# A nanobody against a RelE family toxin

An arginine stands on the helical face of this type II toxin-antitoxin RelE family toxin from Roseobacteraceae, offering a binder both a positive charge and a long aliphatic stem. Nearby lie a hydrophobic patch built around phenylalanines and a pair of acidic residues.

Target sequence: MKFEILFRSAAMKQFQALSKTDQRLVAAKIDKLGEDASPAGSKKLKGHDSLWRIRSGSLRVVYLQPDSEGRIFILKIGNRGRIYRNL

Starting nanobody (VHH): QVQLAETGGGLVQPGGARTLSCAASESVTKFLYLGWYRQAPGKPRELVAEIIRRIGTQYGDSLKGRFTISRDNAANTVNLQMNNLAPEDTALYYCNAEVHRDGRWYDYWGQGTQVTVSS

The predicted pose of the binder on its target:
Amino acid sequence: MKFEILFRSAAMKQFQALSKTDQRLVAAKIDKLGEDASPAGSKKLKGHDSLWRIRSGSLRVVYLQPDSEGRIFILKIGNRGRIYRNL
Amino acid sequence: QVQLAETGGGLVQPGGARTLSCAASESVTKFLYLGWYRQAPGKPRELVAEIIRRIGTQYGDSLKGRFTISRDNAANTVNLQMNNLAPEDTALYYCNAEVHRDGRWYDYWGQGTQVTVSS
């Protein structure tokens, strides 16, 4: 079973603003979510049943576990200190 | 191991159009990045367009709208439609494919196809 990856507009802008090197590393991690919504190194965030994150170096990708239609929404991409604000 | 072969280059009048095609020796769905770069004499190689698996497409600055990348899984090609060509688009165009496997990046390039825009 494969999941569809969708980006909220803010997350797509954050991805596009990354350096080329960081984009490639993050892209590999996001691509893996399409096959496994809870890969090794993923972590559920406190206070939300479906809210999870994966790491790529100093960067974090915050996403929701798949909905009933098999869609994973990428909500935020950024550094640890800023990314958890306004969740 | 992976071979990429570009076709479709040549001489084009200003304002003209051209489609470049890149045939891959392995399935084009295998690549995390699949796309086109270009290099004009005396300038650095630059991104033209790329497809990032499960994420979407990206274009070089000011090329979106004139250039369109597509993947044809049945033909096993990645194609670049170029419209309203100008002398500034004259370059050697390279097909590029990248995979990430077992923690390593593998990067493949074609030999390039020349597009020349002249009056």
């Amino acid at each position: 079973m494969k999941f569809e990856i969708l980006f909220r507009s803010a997350a797509m802008k954050q991805f596009q603003a990354l350096s080329k090197t960081d984009q490639r590393l993050v892209a590999a991690k996001i691509d893996k979510l399409g096959e496994d919504a809870s890969p090794a190194g993923s972590k559920k965030l406190k206070g939300h049943d479906s809210l999870w994150r994966i790491r790529s170096g100093s960067l974090r990708v915050v996403y929701l576990q798949p909905d009933s239609e098999g869609r994973i929404f990428i909500l935020k991409i950024g550094n640890r200190g800023r990314i958890y604000r306004n969740l | 191991q992976v071979q990429l072969a570009e076709t479709g280059g040549g001489l084009v009048q200003p304002g003209g159009a051209r489609t470049l095609s890149c045939a891959a020796s392995e399935s084009v769905t295998k690549f995390l990045y699949l796309g086109w770069y270009r290099q004009a004499p005396g300038k650095p190689r630059e991104l033209v367009a790329e497809i990032i698996r499960r994420i979407g497409t990206q274009y070089g600055d000011s090329l979106k709208g004139r250039f369109t990348i597509s993947r044809d899984n049945a033909a096993n090609t990645v194609n670049l439609q170029m419209n309203n060509l100008a002398p500034e688009d004259t370059a050697l165009y390279y097909c590029n494919a990248e995979v990430h496997r077992d923690g390593r990046w593998y990067d493949y390039w074609g030999q390039g196809t020349q597009v020349t825009v002249s009056s």

All structures and outcomes here came from prediction rather than measurement, and may not reflect real binding. Numbering is sequential along each chain, not by an antibody scheme.

At the start, the nanobody's CDR2 covered the target's hydrophobic patch (Phe7, Phe15, Ala27, Ile30) and paired with its Lys20, Asp31 and Glu35. CDR1 and CDR3 lay around the arginine, Arg24, and nearby Ala28. Each round mutated the best design so far, the baseline.

## 1. Q58L and E98Y

Gln58 in CDR2 hydrogen-bonded to the target's Gln23, while Glu98 in CDR3 formed a salt bridge with its Arg24. With Q58L and E98Y, predicted affinity improved, and this became the baseline.

Leu58 met target Gln16, and Tyr98 lay against Arg24, which gained a hydrogen bond from binder Asn96 and a salt bridge from Asp107. Binder His100 lost target Ala28, and Trp105 lost Arg24. The arginine may have benefited from a ring alongside it and a replacement acid, though neither mutation was isolated.

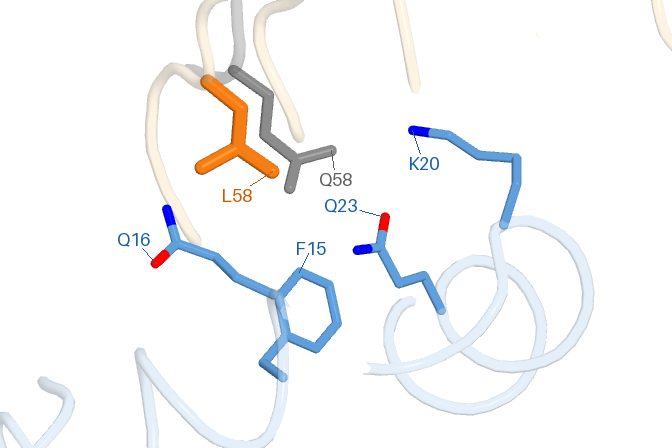
Q58L near Gln16 and Gln23, with the old side chain gray, the new one orange and target residues blue. In every panel, a dashed line is a polar contact in that particular model; a bond that most other predictions lack is treated as absent in the text.

## 2. R54S, I55V and W105F

In CDR2, Arg54 formed salt bridges with target Asp31 and Glu35, and Ile55 sat in the hydrophobic patch. Trp105 in CDR3 touched target Ala28. Together, R54S, I55V and W105F were predicted to be detrimental, so the baseline stood.

Ser54 hydrogen-bonded to Asp31, Val55 exchanged target Ile30 for Met12, and Phe105 added target Leu25. The lost salt bridges were a plausible cost.

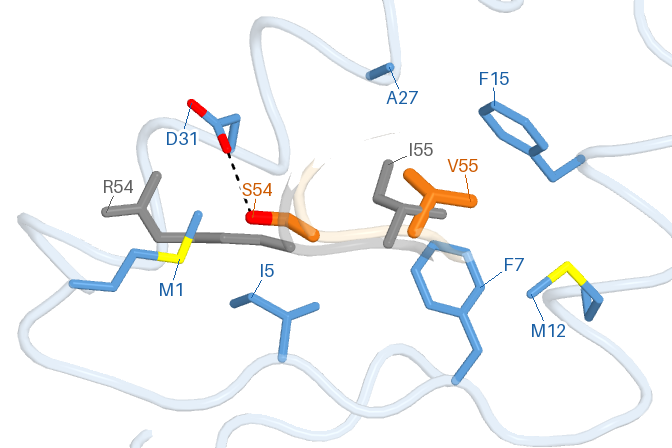
R54S and I55V near target Phe7, Phe15 and Asp31.

## 3. I55M

Ile55 touched the target's Phe7, Phe15, Ala27 and Ile30. The computed outcome of I55M was a loss of binding, and isoleucine stayed.

Methionine reached the same residues, so the contacts did not explain the loss. Perhaps the patch suited a stiffer, branched side chain.

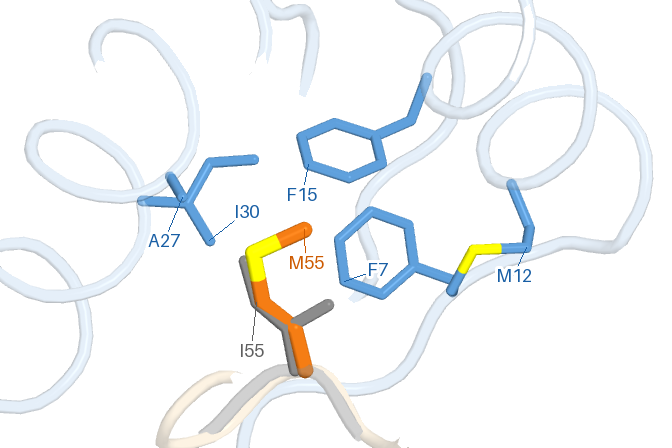
I55M among target Phe7, Phe15, Ala27 and Ile30.

## 4. R54S and I55V

Arg54 paired with the target's two acids, next to Ile55 in the patch. With just R54S and I55V, the target was predicted to find a far looser partner, and both were discarded.

The salt bridges disappeared again, and Val55 touched Met12 but neither Ala27 nor Ile30 of the target. Round 2 differed only by W105F, so Phe105 apparently softened that loss, perhaps through its contact with target Leu25.

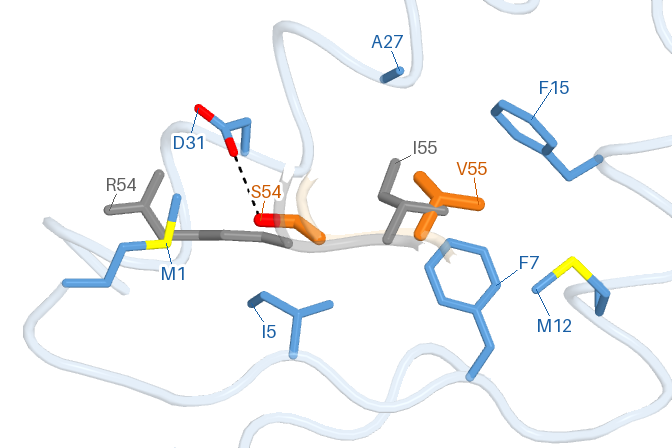
R54S and I55V beside target Ile5, Met12 and Asp31.

## 5. Y33F, R53H and R54Y

Tyr33 in CDR1 rested on target Arg24 and Ala27, while Arg53 and Arg54 in CDR2 both paired with target Asp31. For the Y33F, R53H and R54Y variant, predicted affinity declined steeply, leaving the baseline unchanged.

The nanobody could not be placed reliably. Removing both positive charges facing the acids was a possible cause.

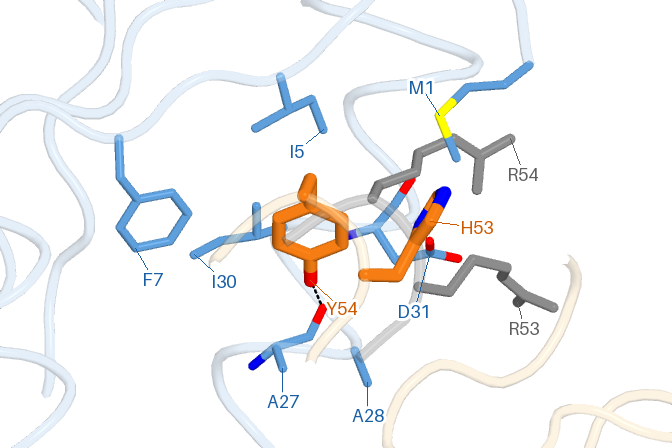
R54Y and R53H near target Ile5 and Asp31.

## 6. L58D

Leu58 lay against the target's Gln16. L58D was predicted to harm binding and was dropped.

Asp58 only grazed Gln16 and Gln23, although binder Tyr33 gained a hydrogen bond to the latter. A short carboxylate probably paid for shedding water without finding a good partner.

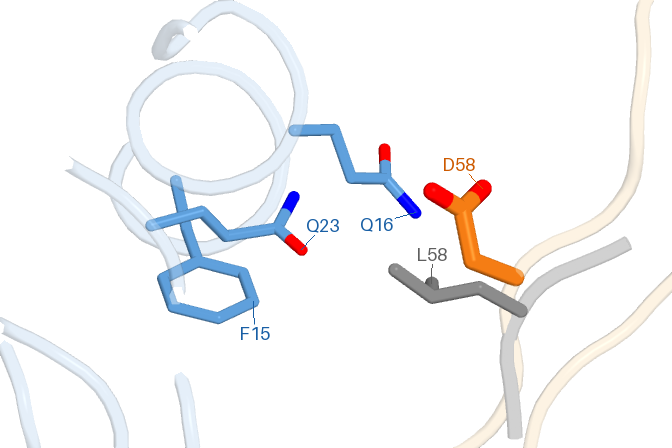
L58D near target Phe15, Gln16 and Gln23.

## 7. L32I, Y33L, I52L and R53L

In CDR1, Leu32 and Tyr33 spanned the target helix from Arg24 to Asp31. In CDR2, Ile52 touched target Phe15 and Arg53 paired with Asp31. The computed outcome of L32I, Y33L, I52L and R53L was a large loss, and none was kept.

No dependable binding arrangement emerged. A ring and a charge had gone while two aliphatic side chains changed shape, so the cause remained unclear.

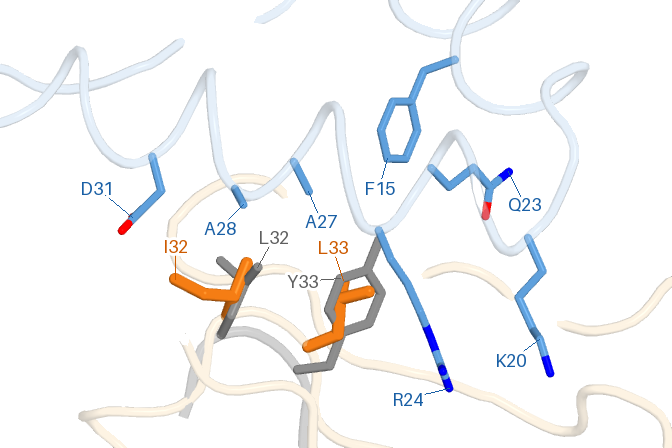
L32I and Y33L near target Arg24, Ala27 and Asp31.

## 8. Y33M and Y98F

Tyr33 and Tyr98 both contacted target Arg24, with Tyr33 also reaching Ala27. Given Y33M and Y98F, the target was expected to find an essentially unchanged partner, so the baseline stayed.

Met33 touched target Gln23 and Arg24, Phe98 retained Arg24, and the binder's framework Tyr37 hydrogen-bonded to target Lys20. Neither lost hydroxyl seemed essential, although opposing effects could have cancelled.

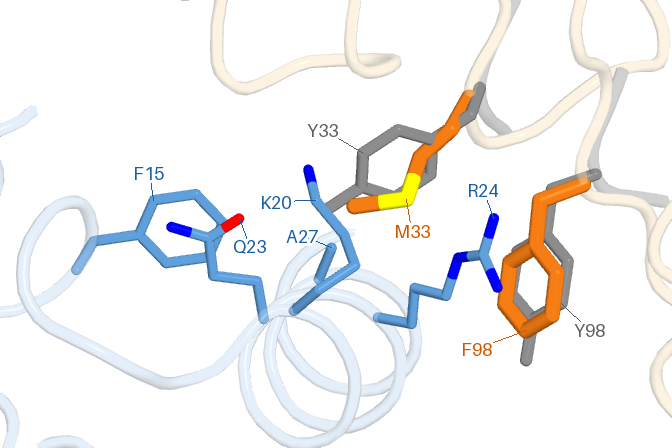
Y33M and Y98F around target Gln23 and Arg24.

## 9. Y33H, E50N and R54D

Tyr33 lay on the target helix, Glu50 in CDR2 paired with target Lys20, and Arg54 with Asp31 and Glu35. With Y33H, E50N and R54D, predicted affinity fell sharply, and the variant was set aside.

Its position on the target was uncertain. Aspartate at 54 would likely repel the acids, and asparagine at 50 could not form a salt bridge.

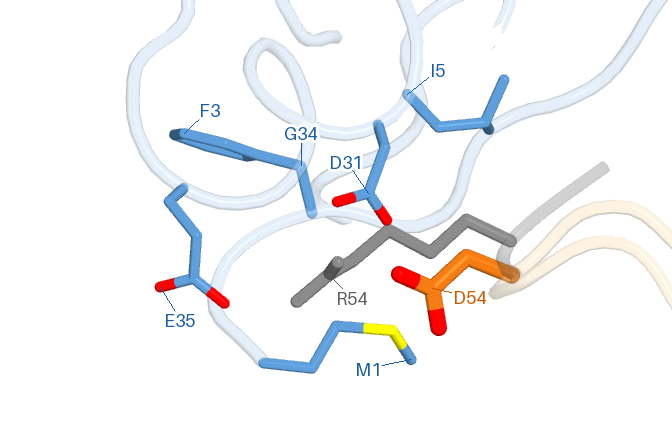
R54D, laid onto the earlier design's pose, near target Asp31 and Glu35.

## 10. Y33F

Tyr33 contacted the target's Arg24 and Ala27. Y33F alone was predicted to benefit binding and entered the baseline.

Phe33 kept both contacts and added target Gln23. The ring probably settled better without a hydroxyl to accommodate. This also pointed to the arginine mutations as the trouble in round 5.

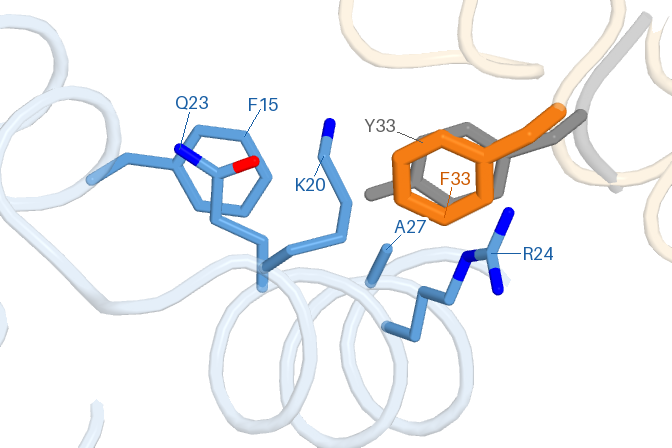
Y33F against target Gln23, Arg24 and Ala27.

## 11. F33L and R54I

Phe33 covered target Gln23, Arg24 and Ala27, while Arg54 touched Met1, Ile5 and Gly34 besides pairing with the acids. The modelled outcome of F33L and R54I was a large loss of binding, and neither was retained.

The complex was too uncertain to read. Branched aliphatics presumably replaced the flat ring or the charge poorly.

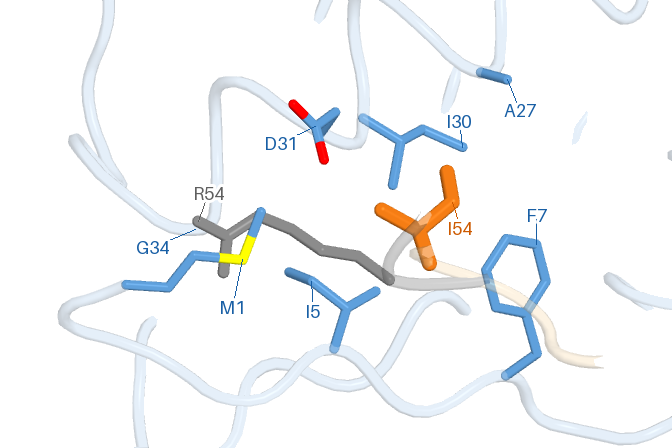
R54I near target Ile5, Asp31 and Gly34.

## 12. R54S, I55V, L58Q and R104D

Arg54 paired with the target's acids, Ile55 occupied its patch, and Leu58 touched its Phe15 and Gln16. Arg104 in CDR3 made no consistent contact. With R54S, I55V, L58Q and R104D, the target was predicted to find a tighter partner, and all four joined the baseline.

Ser54 and Val55 sat much as in round 2, Gln58 recovered its hydrogen bond to target Gln23, and binder Asn96 lost its bond to Arg24. Asp104 had no regular partner either, but might have eased long-range repulsion from this basic target. The contacts did not fully explain the gain, and the contrast with round 4 suggested that context mattered.

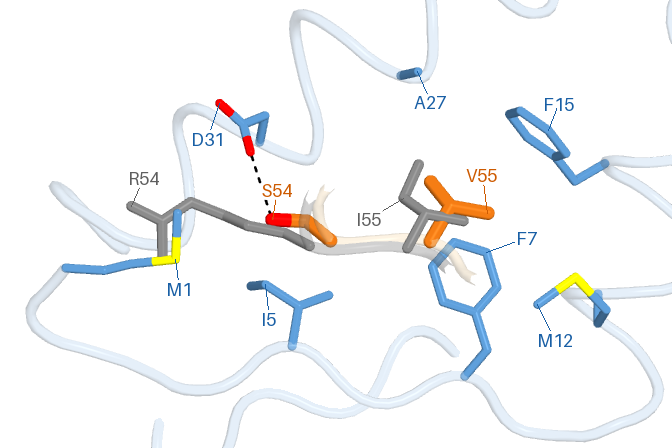
R54S and I55V near target Met12, Phe15 and Asp31.

## 13. F33S, V55I, Q58R and Y98W

Phe33 and Tyr98 flanked target Arg24, Val55 sat in the patch, and Gln58 bonded to target Gln23. For the F33S, V55I, Q58R and Y98W variant, predicted affinity dropped heavily, and the baseline held.

No trustworthy placement was found. Serine would have left much of the surface beneath Phe33 uncovered, though the other mutations may have contributed.

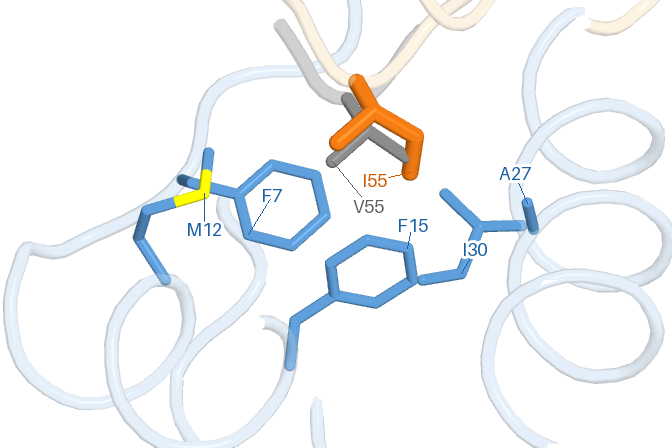
V55I near target Phe7, Met12 and Phe15.

## 14. F33L, S54F and D107Y

Phe33 lay on the target helix, Ser54 bonded to its Asp31, and Asp107 in CDR3 paired with its Arg24. F33L, S54F and D107Y were predicted to be strongly detrimental and were not carried forward.

The binding mode was unresolved. Losing the ring at 33 and polar partners for two target charges could each have mattered.

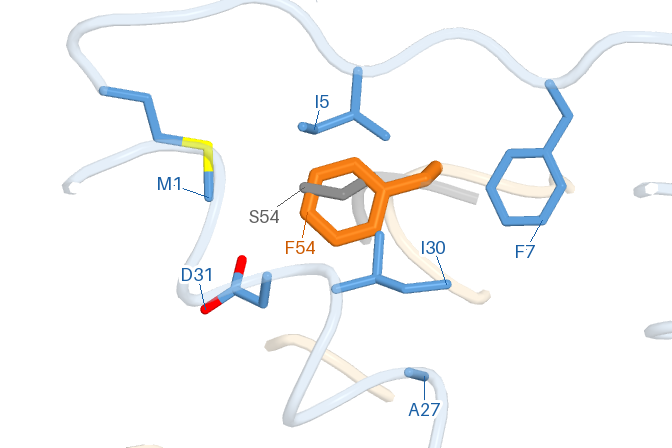
S54F near target Ile5 and Asp31.

## 15. F33Q and R53S

Phe33 touched target Gln23, Arg24 and Ala27, and Arg53 formed a salt bridge with target Asp31. The computed outcome of F33Q and R53S was a large loss, so the baseline remained.

Gln33 hydrogen-bonded to Arg24 and Ser53 to Asp31, while binder Leu32 shifted from Asp31 toward Arg24. The new hydrogen bonds apparently could not repay the loss of a ring and a salt bridge.

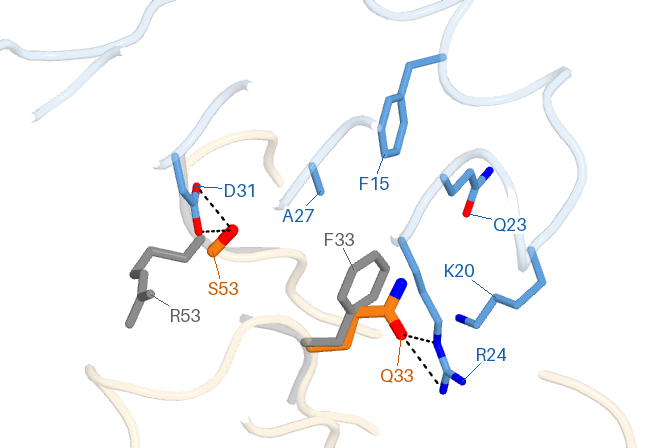
F33Q and R53S near target Arg24 and Asp31.

## 16. S54R, Y98T and W105F

Ser54 touched target Ile5 and Asp31, Tyr98 lay on Arg24, and Trp105 on Ala28. With S54R, Y98T and W105F, the target was expected to find a tighter partner, making this the baseline.

Arg54 restored both salt bridges and bonded to the backbone of Asp31. Thr98 scarcely reached Arg24, but Phe105 covered it along with target Leu25 and Ala28. Binder His100 regained Ala28, while Phe33 and Tyr37 engaged target Lys20. The restored charge and the smaller ring plausibly both helped, though their shares were unknown.

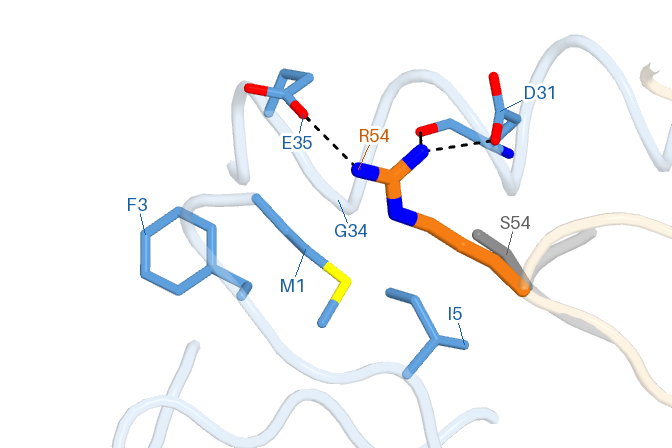
S54R near target Asp31, Gly34 and Glu35.

## 17. V55I and D107N

Val55 touched target Phe7, Met12, Phe15 and Ala27, and Asp107 paired with target Arg24. With V55I and D107N, predicted affinity declined, and the baseline was kept.

Ile55 added target Ile30, whereas Asn107 only brushed Arg24. The broken salt bridge was the likelier cause, although crowding by isoleucine could not be excluded.

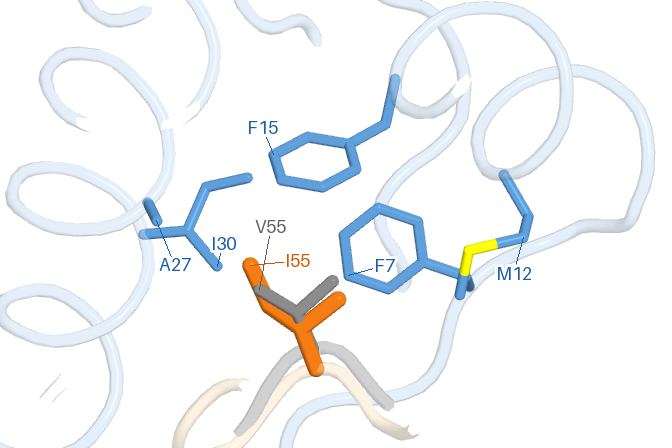
V55I among target Phe7, Met12, Phe15 and Ile30.

## What this target wants

The best design came from round 16 and differed from the start by Y33F, I55V, E98T, R104D and W105F. It was predicted to bind far better, with a confidently modelled interface.

Final nanobody: QVQLAETGGGLVQPGGARTLSCAASESVTKFLFLGWYRQAPGKPRELVAEIIRRVGTQYGDSLKGRFTISRDNAANTVNLQMNNLAPEDTALYYCNATVHRDGDFYDYWGQGTQVTVSS

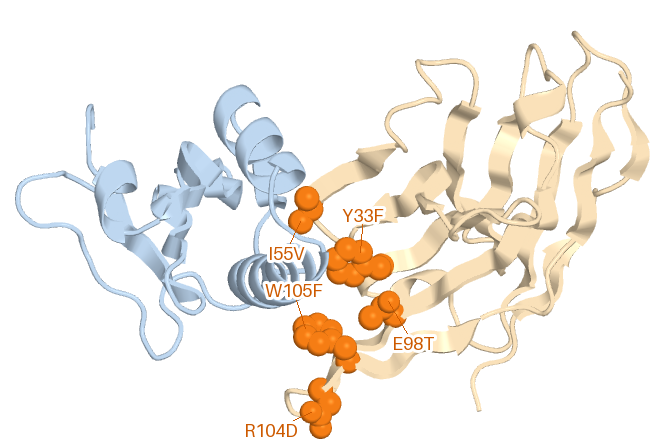
The final complex, with the target pale blue, the binder pale orange and side chains that differ from the start as orange spheres.

The predictions favored a hydrophobic center ringed by complementary charges. On the binder, that meant valine or isoleucine at 55 in the patch around target Phe7 and Phe15, supported by Ile52, with Leu32 and Phe33 along the helix. Phenylalanine also suited 105, over target Leu25 and Ala28. Around these, binder Arg53 and Arg54 answered the target's acids, Glu50 its Lys20, and Asp107 its Arg24. Position 58 accepted glutamine or leucine, and 98 did not need a ring once Phe105 covered Arg24.

The predictions argued against methionine at 55 and aspartate at 58. With less certainty, because the mutations came in groups, they also disfavored leucine or polar replacements for Phe33, hydrophobic or acidic residues at 54, and removing the charge at 50, 53 or 107.